# Reshaping a nanobody's loops against a Kroppenstedtia spore coat protein

The starting design is a nanobody set against the helices of a spore coat protein from Kroppenstedtia. All structures and binding effects here are computed, not measured.

Target sequence: MLKLGLHESLDLHELGVFKTNCMAKSSLMQTMVHDVQLNQLIQSDMETSRRHLEEIQGFLTQQQGGLTQ

Starting nanobody: QVQLVESGGGLVQAGDSLRLSCAASGRTSGLEASAWFRQAPGKEREFVAAINLLDGSTYYADSVRGRFTISKDNAKNTVNLRMNSLKSEDTAIYYCAAWYFASPYLYPHPEAYLYWGQGTQVTVSS

Structure prediction before any mutation:
Amino acid sequence: MLKLGLHESLDLHELGVFKTNCMAKSSLMQTMVHDVQLNQLIQSDMETSRRHLEEIQGFLTQQQGGLTQ
Amino acid sequence: QVQLVESGGGLVQAGDSLRLSCAASGRTSGLEASAWFRQAPGKEREFVAAINLLDGSTYYADSVRGRFTISKDNAKNTVNLRMNSLKSEDTAIYYCAAWYFASPYLYPHPEAYLYWGQGTQVTVSS
Repeated sequence: MLKLGLHESLDLHELGVFKTNCMAKSSLMQTMVHDVQLNQLIQSDMETSRRHLEEIQGFLTQQQGGLTQ
Repeated sequence: QVQLVESGGGLVQAGDSLRLSCAASGRTSGLEASAWFRQAPGKEREFVAAINLLDGSTYYADSVRGRFTISKDNAKNTVNLRMNSLKSEDTAIYYCAAWYFASPYLYPHPEAYLYWGQGTQVTVSS
């Protein structure tokens, strides 16, 4: 089981926030993009990012449980 | 995966109060942001209120500020919206939303929330 230091946990949380911002921006960009292939690429990227963000949260939940007890 | 279920909607008269609840289940540990949005027939979905689940900070659309209150109940794992002084303009389907990563300046944006409930109807008759 991977155990993260406090600095690593804070960096990982910042990555989570950054990726969330990027995904929200991509969703807004889809409303302005007319090219079908580009829209499909953006959609695929957002779906992958959602899965990665859920995994990142999984790591953070393990650390928060250990740190807040 | 997180499941969100709204409850508390209904038909009320203008001036009445109503309380909506959003129950969260599944992997709810680590949720940092929750919000209410609403959508009236023929209109775009609009932001109502949000709460930062970490520090309790709250955010409101101008149209509801002073009338609506968002709050959390950690014991019940719910986020609630108390709606006072209801107007016919408040008639809408109300949706609960949540996500793991709260982000500054994205609270009113539906794209910042990846978990959504099915919605509950609020109808305010004049």

Numbering runs sequentially along each chain, without an antibody scheme. The CDR3 loop makes most of the contact. Its Phe101 nestles among target His13, Gly16, Val17, Leu53, Ile56, Gln57 and Leu60, while Trp99, Ser103 and Tyr115 hydrogen-bond to target Thr20, Asn21 and Glu54, respectively. From CDR1, Ser29 reaches target Gln57 and Glu32 reaches target His13.

All mutations are in the nanobody. Each design is compared with the parent sequence, the best so far, and replaces it only if predicted to bind better.

## Phe29, Asn103 and Arg111

Are phenylalanine in place of Ser29, asparagine in place of Ser103 and arginine in place of Glu111 an upgrade?

Result: No, a predicted downgrade.

The original residues touch target Gln57, Asn21, Ala24 and Ser27. The variant cannot be placed reliably, so the cause is unclear.

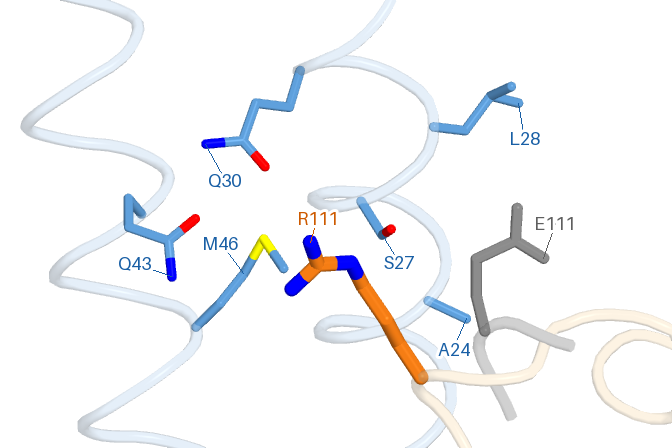
Arginine (orange) in place of Glu111 (gray), with target residues including Ala24 and Ser27 in blue. Here and below, any dashes link polar atoms that lie close in one sampled model; the text follows the consensus of the predictions, so the two can differ.

## Asn29, Ala100 and Leu115

With asparagine in place of Ser29, alanine in place of Tyr100 and leucine in place of Tyr115, does binding match, exceed or fall short of the parent's?

Result: It is predicted to fall short.

No dependable pose emerges. Alanine offers target Gln57 less surface, and leucine cannot reproduce tyrosine's hydrogen bond to target Glu54.

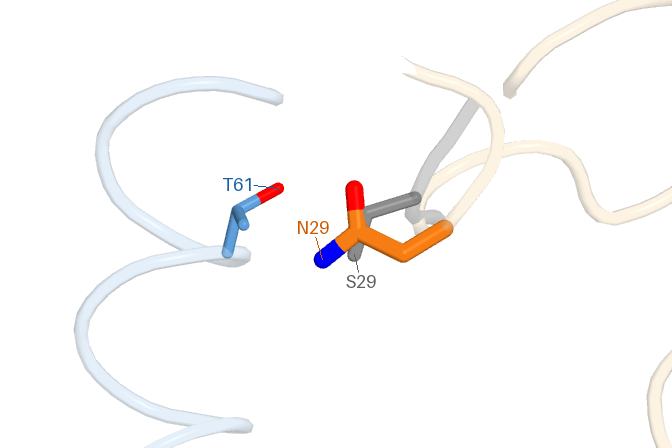
Asparagine in place of Ser29, overlaid on the earlier pose with target Thr61.

## Val100, Tyr111 and Val112

How is binding affected by valine in place of Tyr100, tyrosine in place of Glu111 and valine in place of Ala112?

Result: Positively, in the prediction.

Val100 keeps contact with target Gln57 and adds a backbone hydrogen bond. Where glutamate touched target Ala24 and Ser27, Tyr111 lies against target Met46 and hydrogen-bonds to Gln43 and Arg50. Val112 meets target Met23 and Ala24, where alanine only grazed the surface. Fuller packing plausibly helps, and all three mutations carry forward.

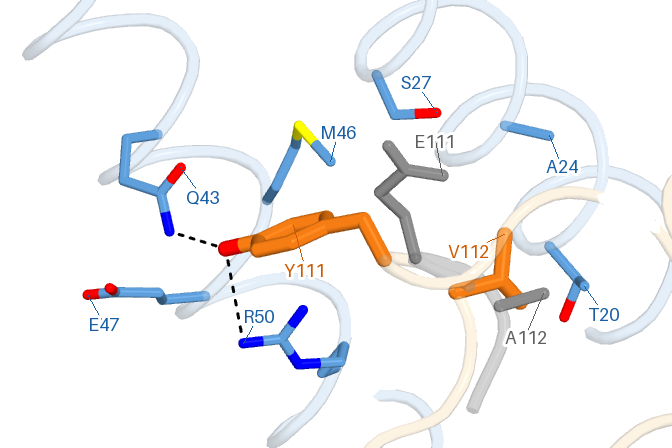
Tyr111 and Val112 with target Ala24, Gln43, Met46 and Arg50, the old binder overlaid on the new pose.

## Trp105, His106 and Leu109

Do tryptophan in place of Tyr105, histidine in place of Leu106 and leucine in place of His109 strengthen or weaken binding?

Result: They are predicted to weaken it.

Trp105 extends to target Ala24 and Lys25, His106 gains a hydrogen bond to target Asn21, and Leu109 keeps histidine's partners. However, nanobody Gly30 and Glu32 lose their bonds to target Gln57, which may outweigh the gains here and elsewhere.

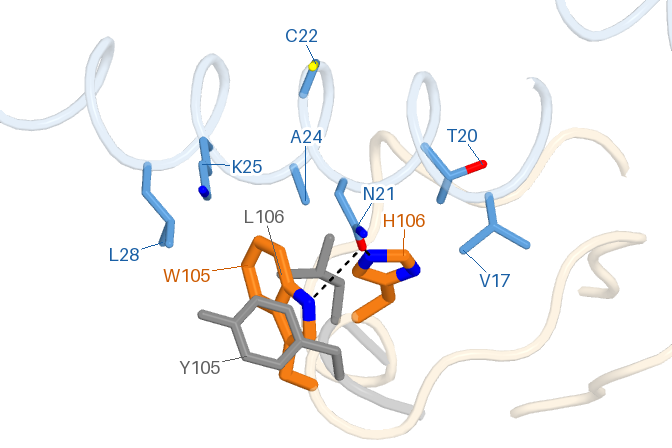
Trp105 and His106 with target Thr20, Asn21, Ala24 and Lys25.

## Lys101, Tyr103 and Tyr114

Do lysine in place of Phe101, tyrosine in place of Ser103 and tyrosine in place of Leu114 help, hurt or do nothing?

Result: They hurt predicted binding badly.

The binder's position becomes uncertain. A charged lysine probably suits Phe101's largely nonpolar site poorly, though the tyrosines may also disturb contacts with target Asn21 and Arg50.

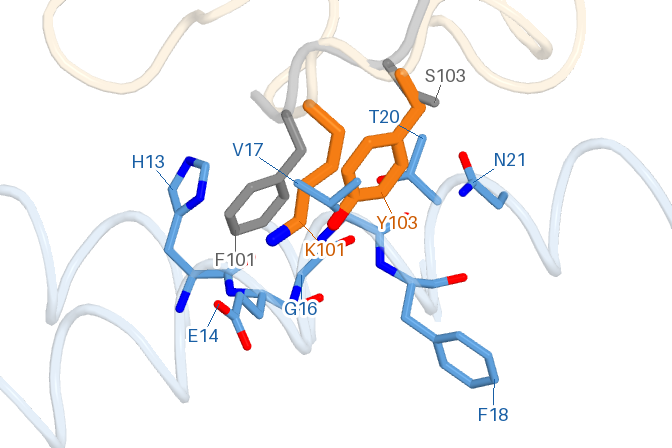
Lys101 and Tyr103, overlaid on the earlier pose with target His13, Val17 and Asn21.

## Phe29, Ala99 and Arg111

Would phenylalanine in place of Ser29, alanine in place of Trp99 and arginine in place of Tyr111 be a gain or a loss?

Result: A predicted loss.

Phe29 settles against target Thr61, but Ala99 gives up tryptophan's contacts with target Thr20, Arg50 and Leu53. Arg111 lacks tyrosine's hydrogen bonds and may be repelled by target Arg50. Nanobody Gly30, Glu32 and Val100 also lose their bonds to target Gln57.

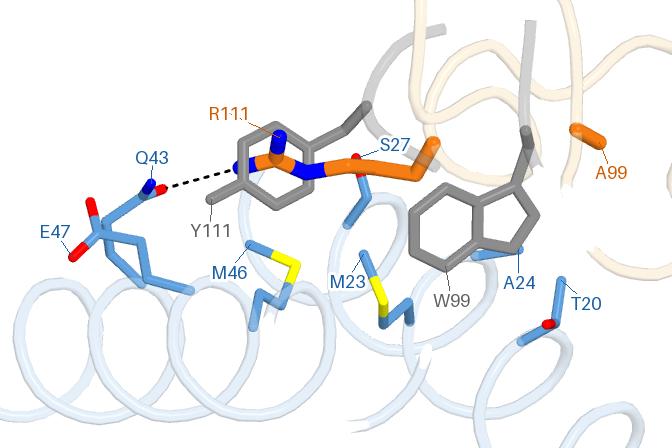
Arg111 and Ala99 with target Thr20, Ser27, Gln43 and Met46.

## Leu30, Ile100 and Asn115

Are leucine in place of Gly30, isoleucine in place of Val100 and asparagine in place of Tyr115 an upgrade?

Result: No, a steep predicted downgrade.

No trustworthy arrangement appears. Both residues with backbone bonds to target Gln57 grow bulkier, and asparagine may be too short to reach target Glu54.

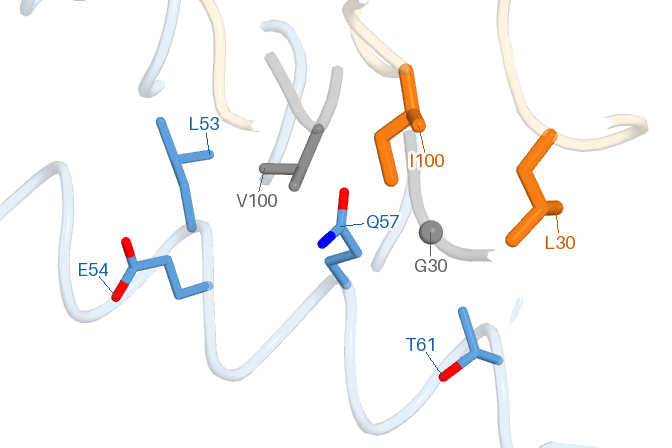
Ile100 and Leu30 with target Leu53, Gln57 and Thr61.

## Arg29, Asn101 and Phe115

With arginine in place of Ser29, asparagine in place of Phe101 and phenylalanine in place of Tyr115, does binding match, exceed or trail the parent's?

Result: It is predicted to trail far behind.

The pose is unresolved. Small, polar asparagine seems a poor partner for target Val17, Leu53 and Leu60, and Phe115 has no hydroxyl for target Glu54.

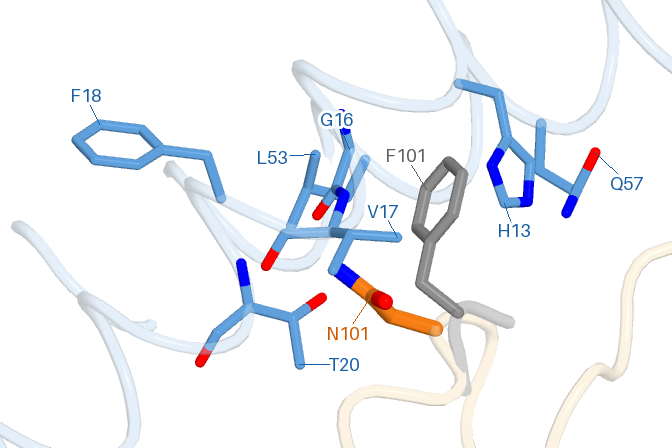
Asn101, overlaid on the earlier pose with target His13, Val17 and Leu53.

## Gly101, Ile114 and Phe115

How is binding affected by glycine in place of Phe101, isoleucine in place of Leu114 and phenylalanine in place of Tyr115?

Result: Very negatively, by prediction.

Without a reliable pose, the likely explanation is that glycine leaves Phe101's site empty. Tyr115's hydroxyl is also gone, so the subtler change beside target Arg50 cannot be judged.

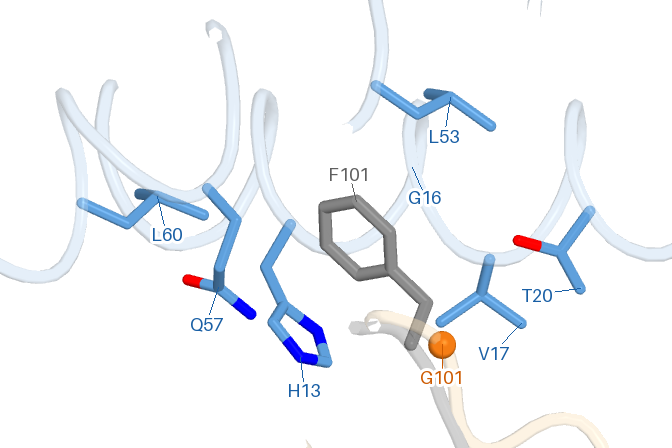
Gly101, overlaid on the earlier pose with target Val17, Leu53 and Leu60.

## Tyr99, Asn100 and Phe109

Do tyrosine in place of Trp99, asparagine in place of Val100 and phenylalanine in place of His109 strengthen or weaken binding?

Result: They are predicted to weaken it greatly.

The parent's residues meet target Thr20, Gln57 and Leu28, among others. Their replacements cannot be located with confidence, leaving the loss unexplained.

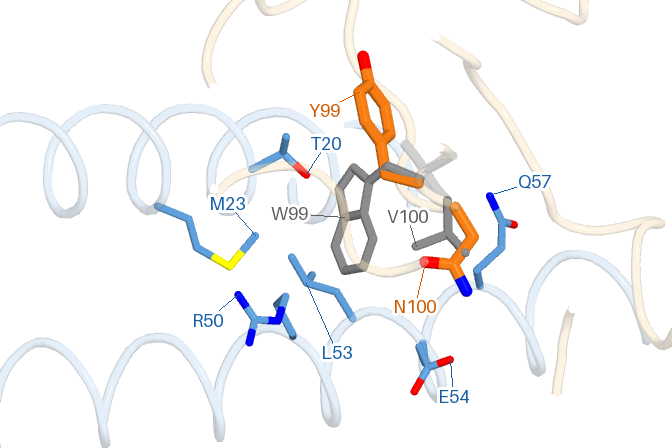
Tyr99 and Asn100, overlaid on the earlier pose with target Thr20, Leu53 and Gln57.

## Ala29, Tyr101 and Phe106

Do alanine in place of Ser29, tyrosine in place of Phe101 and phenylalanine in place of Leu106 help, hurt or do nothing?

Result: They hurt predicted binding severely.

No settled pose is found. Phe101's site may lack room for even an added hydroxyl, although the new ring near target Asn21 could contribute.

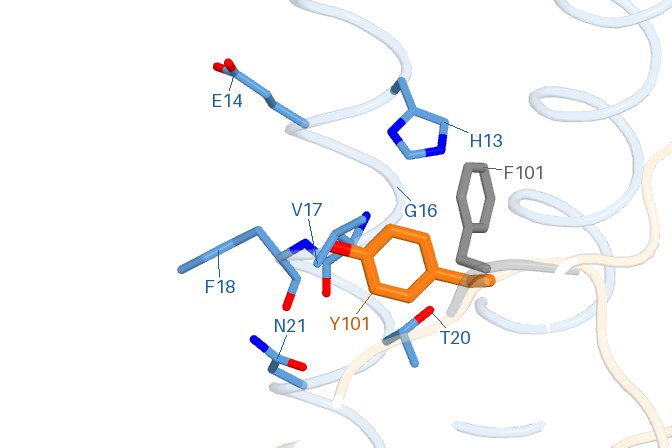
Tyr101, overlaid on the earlier pose with target His13, Gly16 and Val17.

## Phe29, Ile106 and Ile112

Would phenylalanine in place of Ser29, isoleucine in place of Leu106 and isoleucine in place of Val112 be a gain or a loss?

Result: A loss, as modelled.

Phe29 rests against target Thr61 and Gln64, and Ile112 keeps valine's partners. Ile106 retains target Thr20 but loses Asn21 and Ala24, perhaps because it branches closer to the backbone.

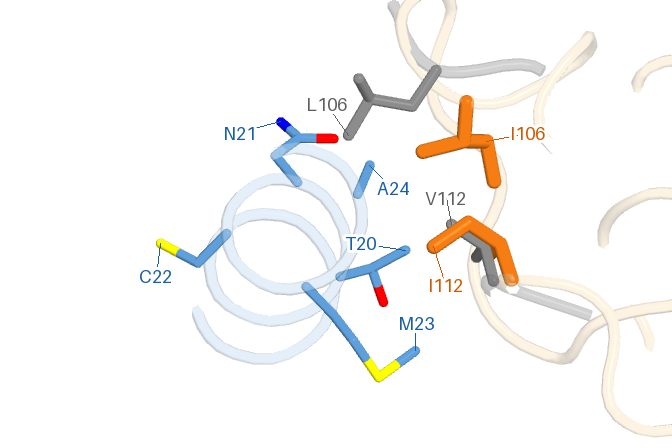
Ile112 and Ile106 with target Thr20, Asn21, Met23 and Ala24.

## Phe30, Gly99 and Asn103

Are phenylalanine in place of Gly30, glycine in place of Trp99 and asparagine in place of Ser103 an upgrade?

Result: No, a large predicted downgrade.

All three original residues hydrogen-bond to the target, and the variant has no clear placement. Glycine may loosen CDR3, while phenylalanine may crowd target Gln57.

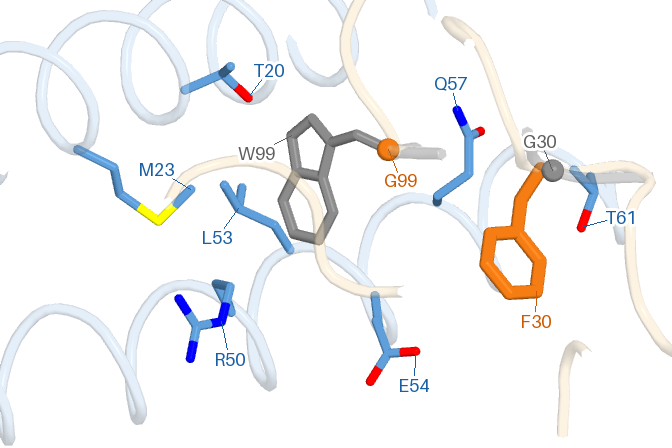
Gly99 and Phe30, overlaid on the earlier pose with target Thr20, Leu53 and Gln57.

## Ile29, Thr30 and Tyr106

With isoleucine in place of Ser29, threonine in place of Gly30 and tyrosine in place of Leu106, does binding match, exceed or fall short of the parent's?

Result: It is predicted to exceed it.

Serine only brushed target Thr61, whereas Ile29 leans on target Gln57. Thr30 trades glycine's bond to Gln57 for packing there, and hydrogen-bonds to Thr61 through backbone and side chain. Tyr106 keeps target Asn21 and Ala24 but leaves Thr20. A better-seated CDR1 may explain the gain, and this design becomes the parent sequence.

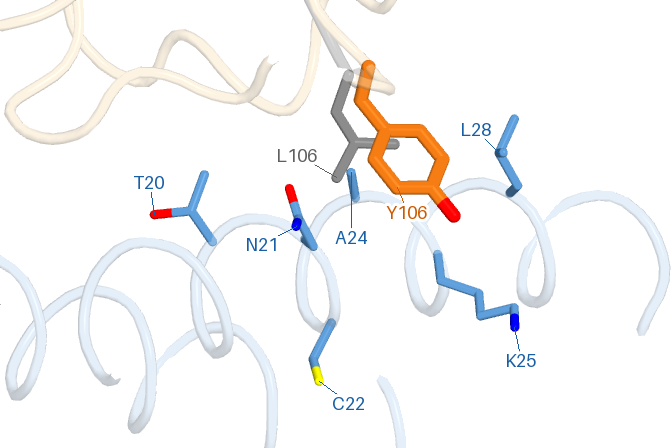
Tyr106 with target Asn21, Ala24 and Lys25.

## Ala99, Asn109 and Glu110

How is binding affected by alanine in place of Trp99, asparagine in place of His109 and glutamate in place of Pro110?

Result: Positively, according to the prediction.

Ala99 surrenders tryptophan's broad contact with the target, and position 110 has no lasting contact before or after. But Asn109, unlike histidine in this parent, touches target Ala24 and hydrogen-bonds to Ser27. Nanobody Leu114 gains a backbone bond to target Arg50. The loop may sit better overall, and all three mutations are kept.

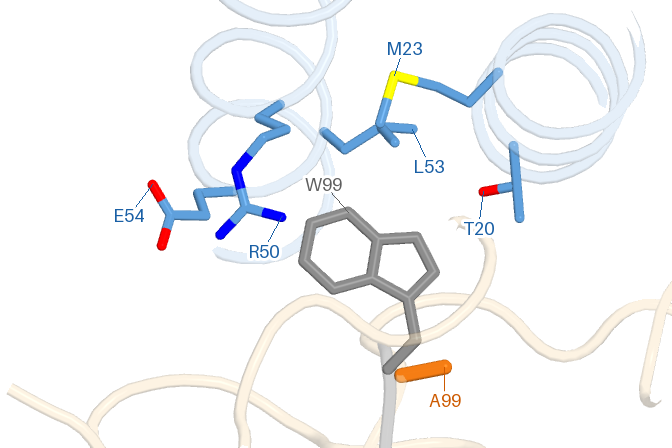
Ala99 with target Thr20, Met23, Arg50, Leu53 and Glu54.

## Leu109, Asp114 and Arg115

Do leucine in place of Asn109, aspartate in place of Leu114 and arginine in place of Tyr115 strengthen or weaken binding?

Result: They are predicted to weaken it sharply.

Asp114 forms a salt bridge with target Arg50, but leucine's packing there disappears. Arg115 leaves target Glu54 for Gln57, Leu109 loses the bond to target Ser27, and nanobody Ile29 and Thr30 shed contacts. Pairing charges apparently cannot compensate.

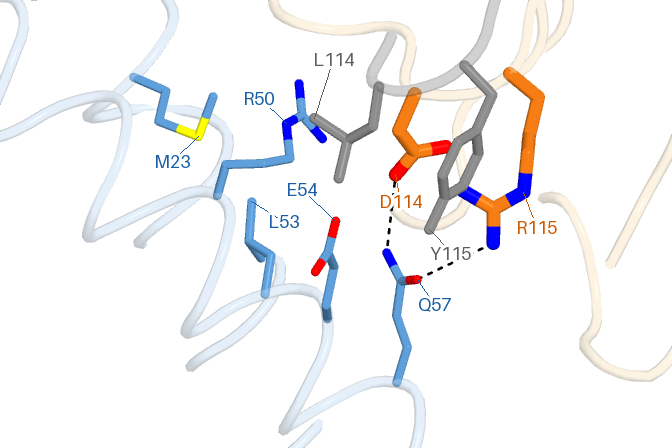
Asp114 and Arg115 with target Arg50, Glu54 and Gln57.

## Phe29, Phe30 and Arg111

Do phenylalanine in place of Ile29, phenylalanine in place of Thr30 and arginine in place of Tyr111 help, hurt or do nothing?

Result: They hurt predicted binding greatly.

Arg111 keeps target Ser27 and Met46 and adds Met23, so the trouble may lie in CDR1. Phe29 leaves target Gln57 and Gly58, Phe30 loses threonine's bonds to target Thr61, and nanobody Glu32 and Val100 lose theirs to Gln57.

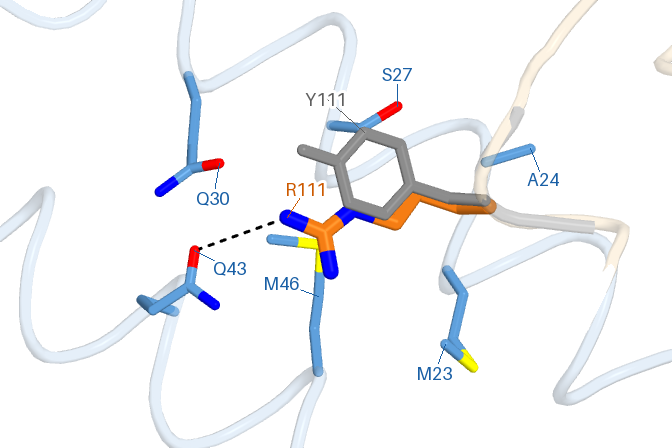
Arg111 with target Met23, Ser27 and Met46.

## Phe27, Ile112 and Ile115

Would phenylalanine in place of Arg27, isoleucine in place of Val112 and isoleucine in place of Tyr115 be a gain or a loss?

Result: A heavy predicted loss.

No convincing pose forms. Arg27 only skims target Leu67, so extra bulk near target Thr20 or the missing hydroxyl for target Glu54 seems likelier to matter.

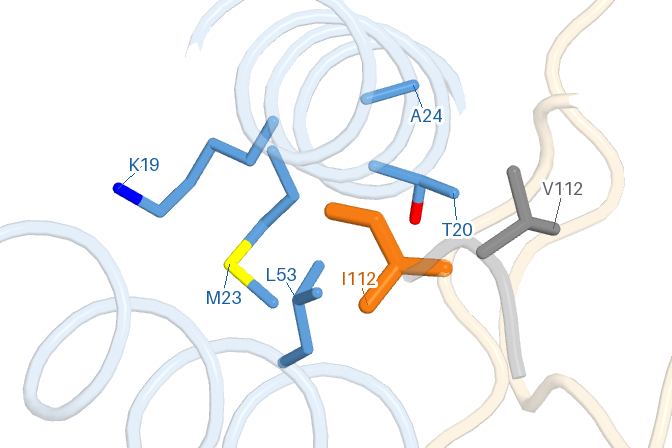
Ile112, overlaid on the earlier pose with target Thr20, Met23 and Ala24.

## What this target wants from a binder

The best design carries Ile29, Thr30, Ala99, Val100, Tyr106, Asn109, Glu110, Tyr111 and Val112. It is predicted to bind far better than the start, with a confidently modelled interface.

Final nanobody: QVQLVESGGGLVQAGDSLRLSCAASGRTITLEASAWFRQAPGKEREFVAAINLLDGSTYYADSVRGRFTISKDNAKNTVNLRMNSLKSEDTAIYYCAAAVFASPYYYPNEYVYLYWGQGTQVTVSS

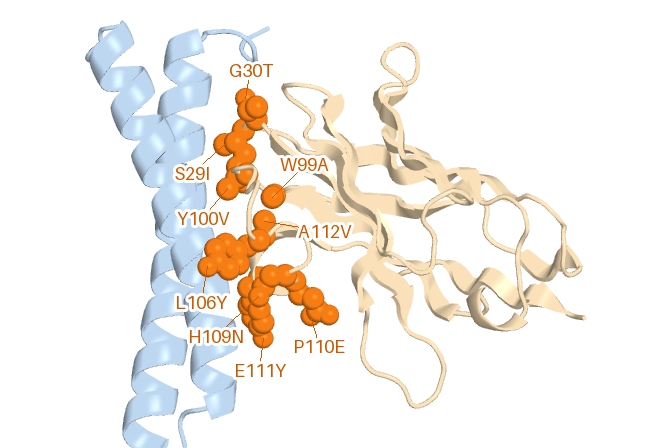
The final complex, with the target pale blue, the binder pale orange and side chains that differ from the start as orange spheres.

Mutations always come in groups, so preferences at single positions are inferences. In CDR3, the predictions favor Phe101 in the largely nonpolar site around target Val17, Leu53 and Leu60, and Tyr115's hydroxyl at target Glu54. They also favor nonpolar Leu114 against target Arg50, compact valines at 100 and 112, and tyrosines at 106 and 111 covering target Ala24 and Met46. Small polar Ser103 and Asn109 supply hydrogen bonds to target Asn21 and Ser27, while Trp99 appears dispensable in the right company.

In CDR1, the predictions favor branched Ile29 and hydroxyl-bearing Thr30 along target Gln57 and Thr61, with Glu32 linking target His13 and Gln57. They disfavor designs that replace Phe101 or Tyr115, put phenylalanine at 29 or 30, place arginine at 111, or add contacts elsewhere while losing several hydrogen bonds to target Gln57.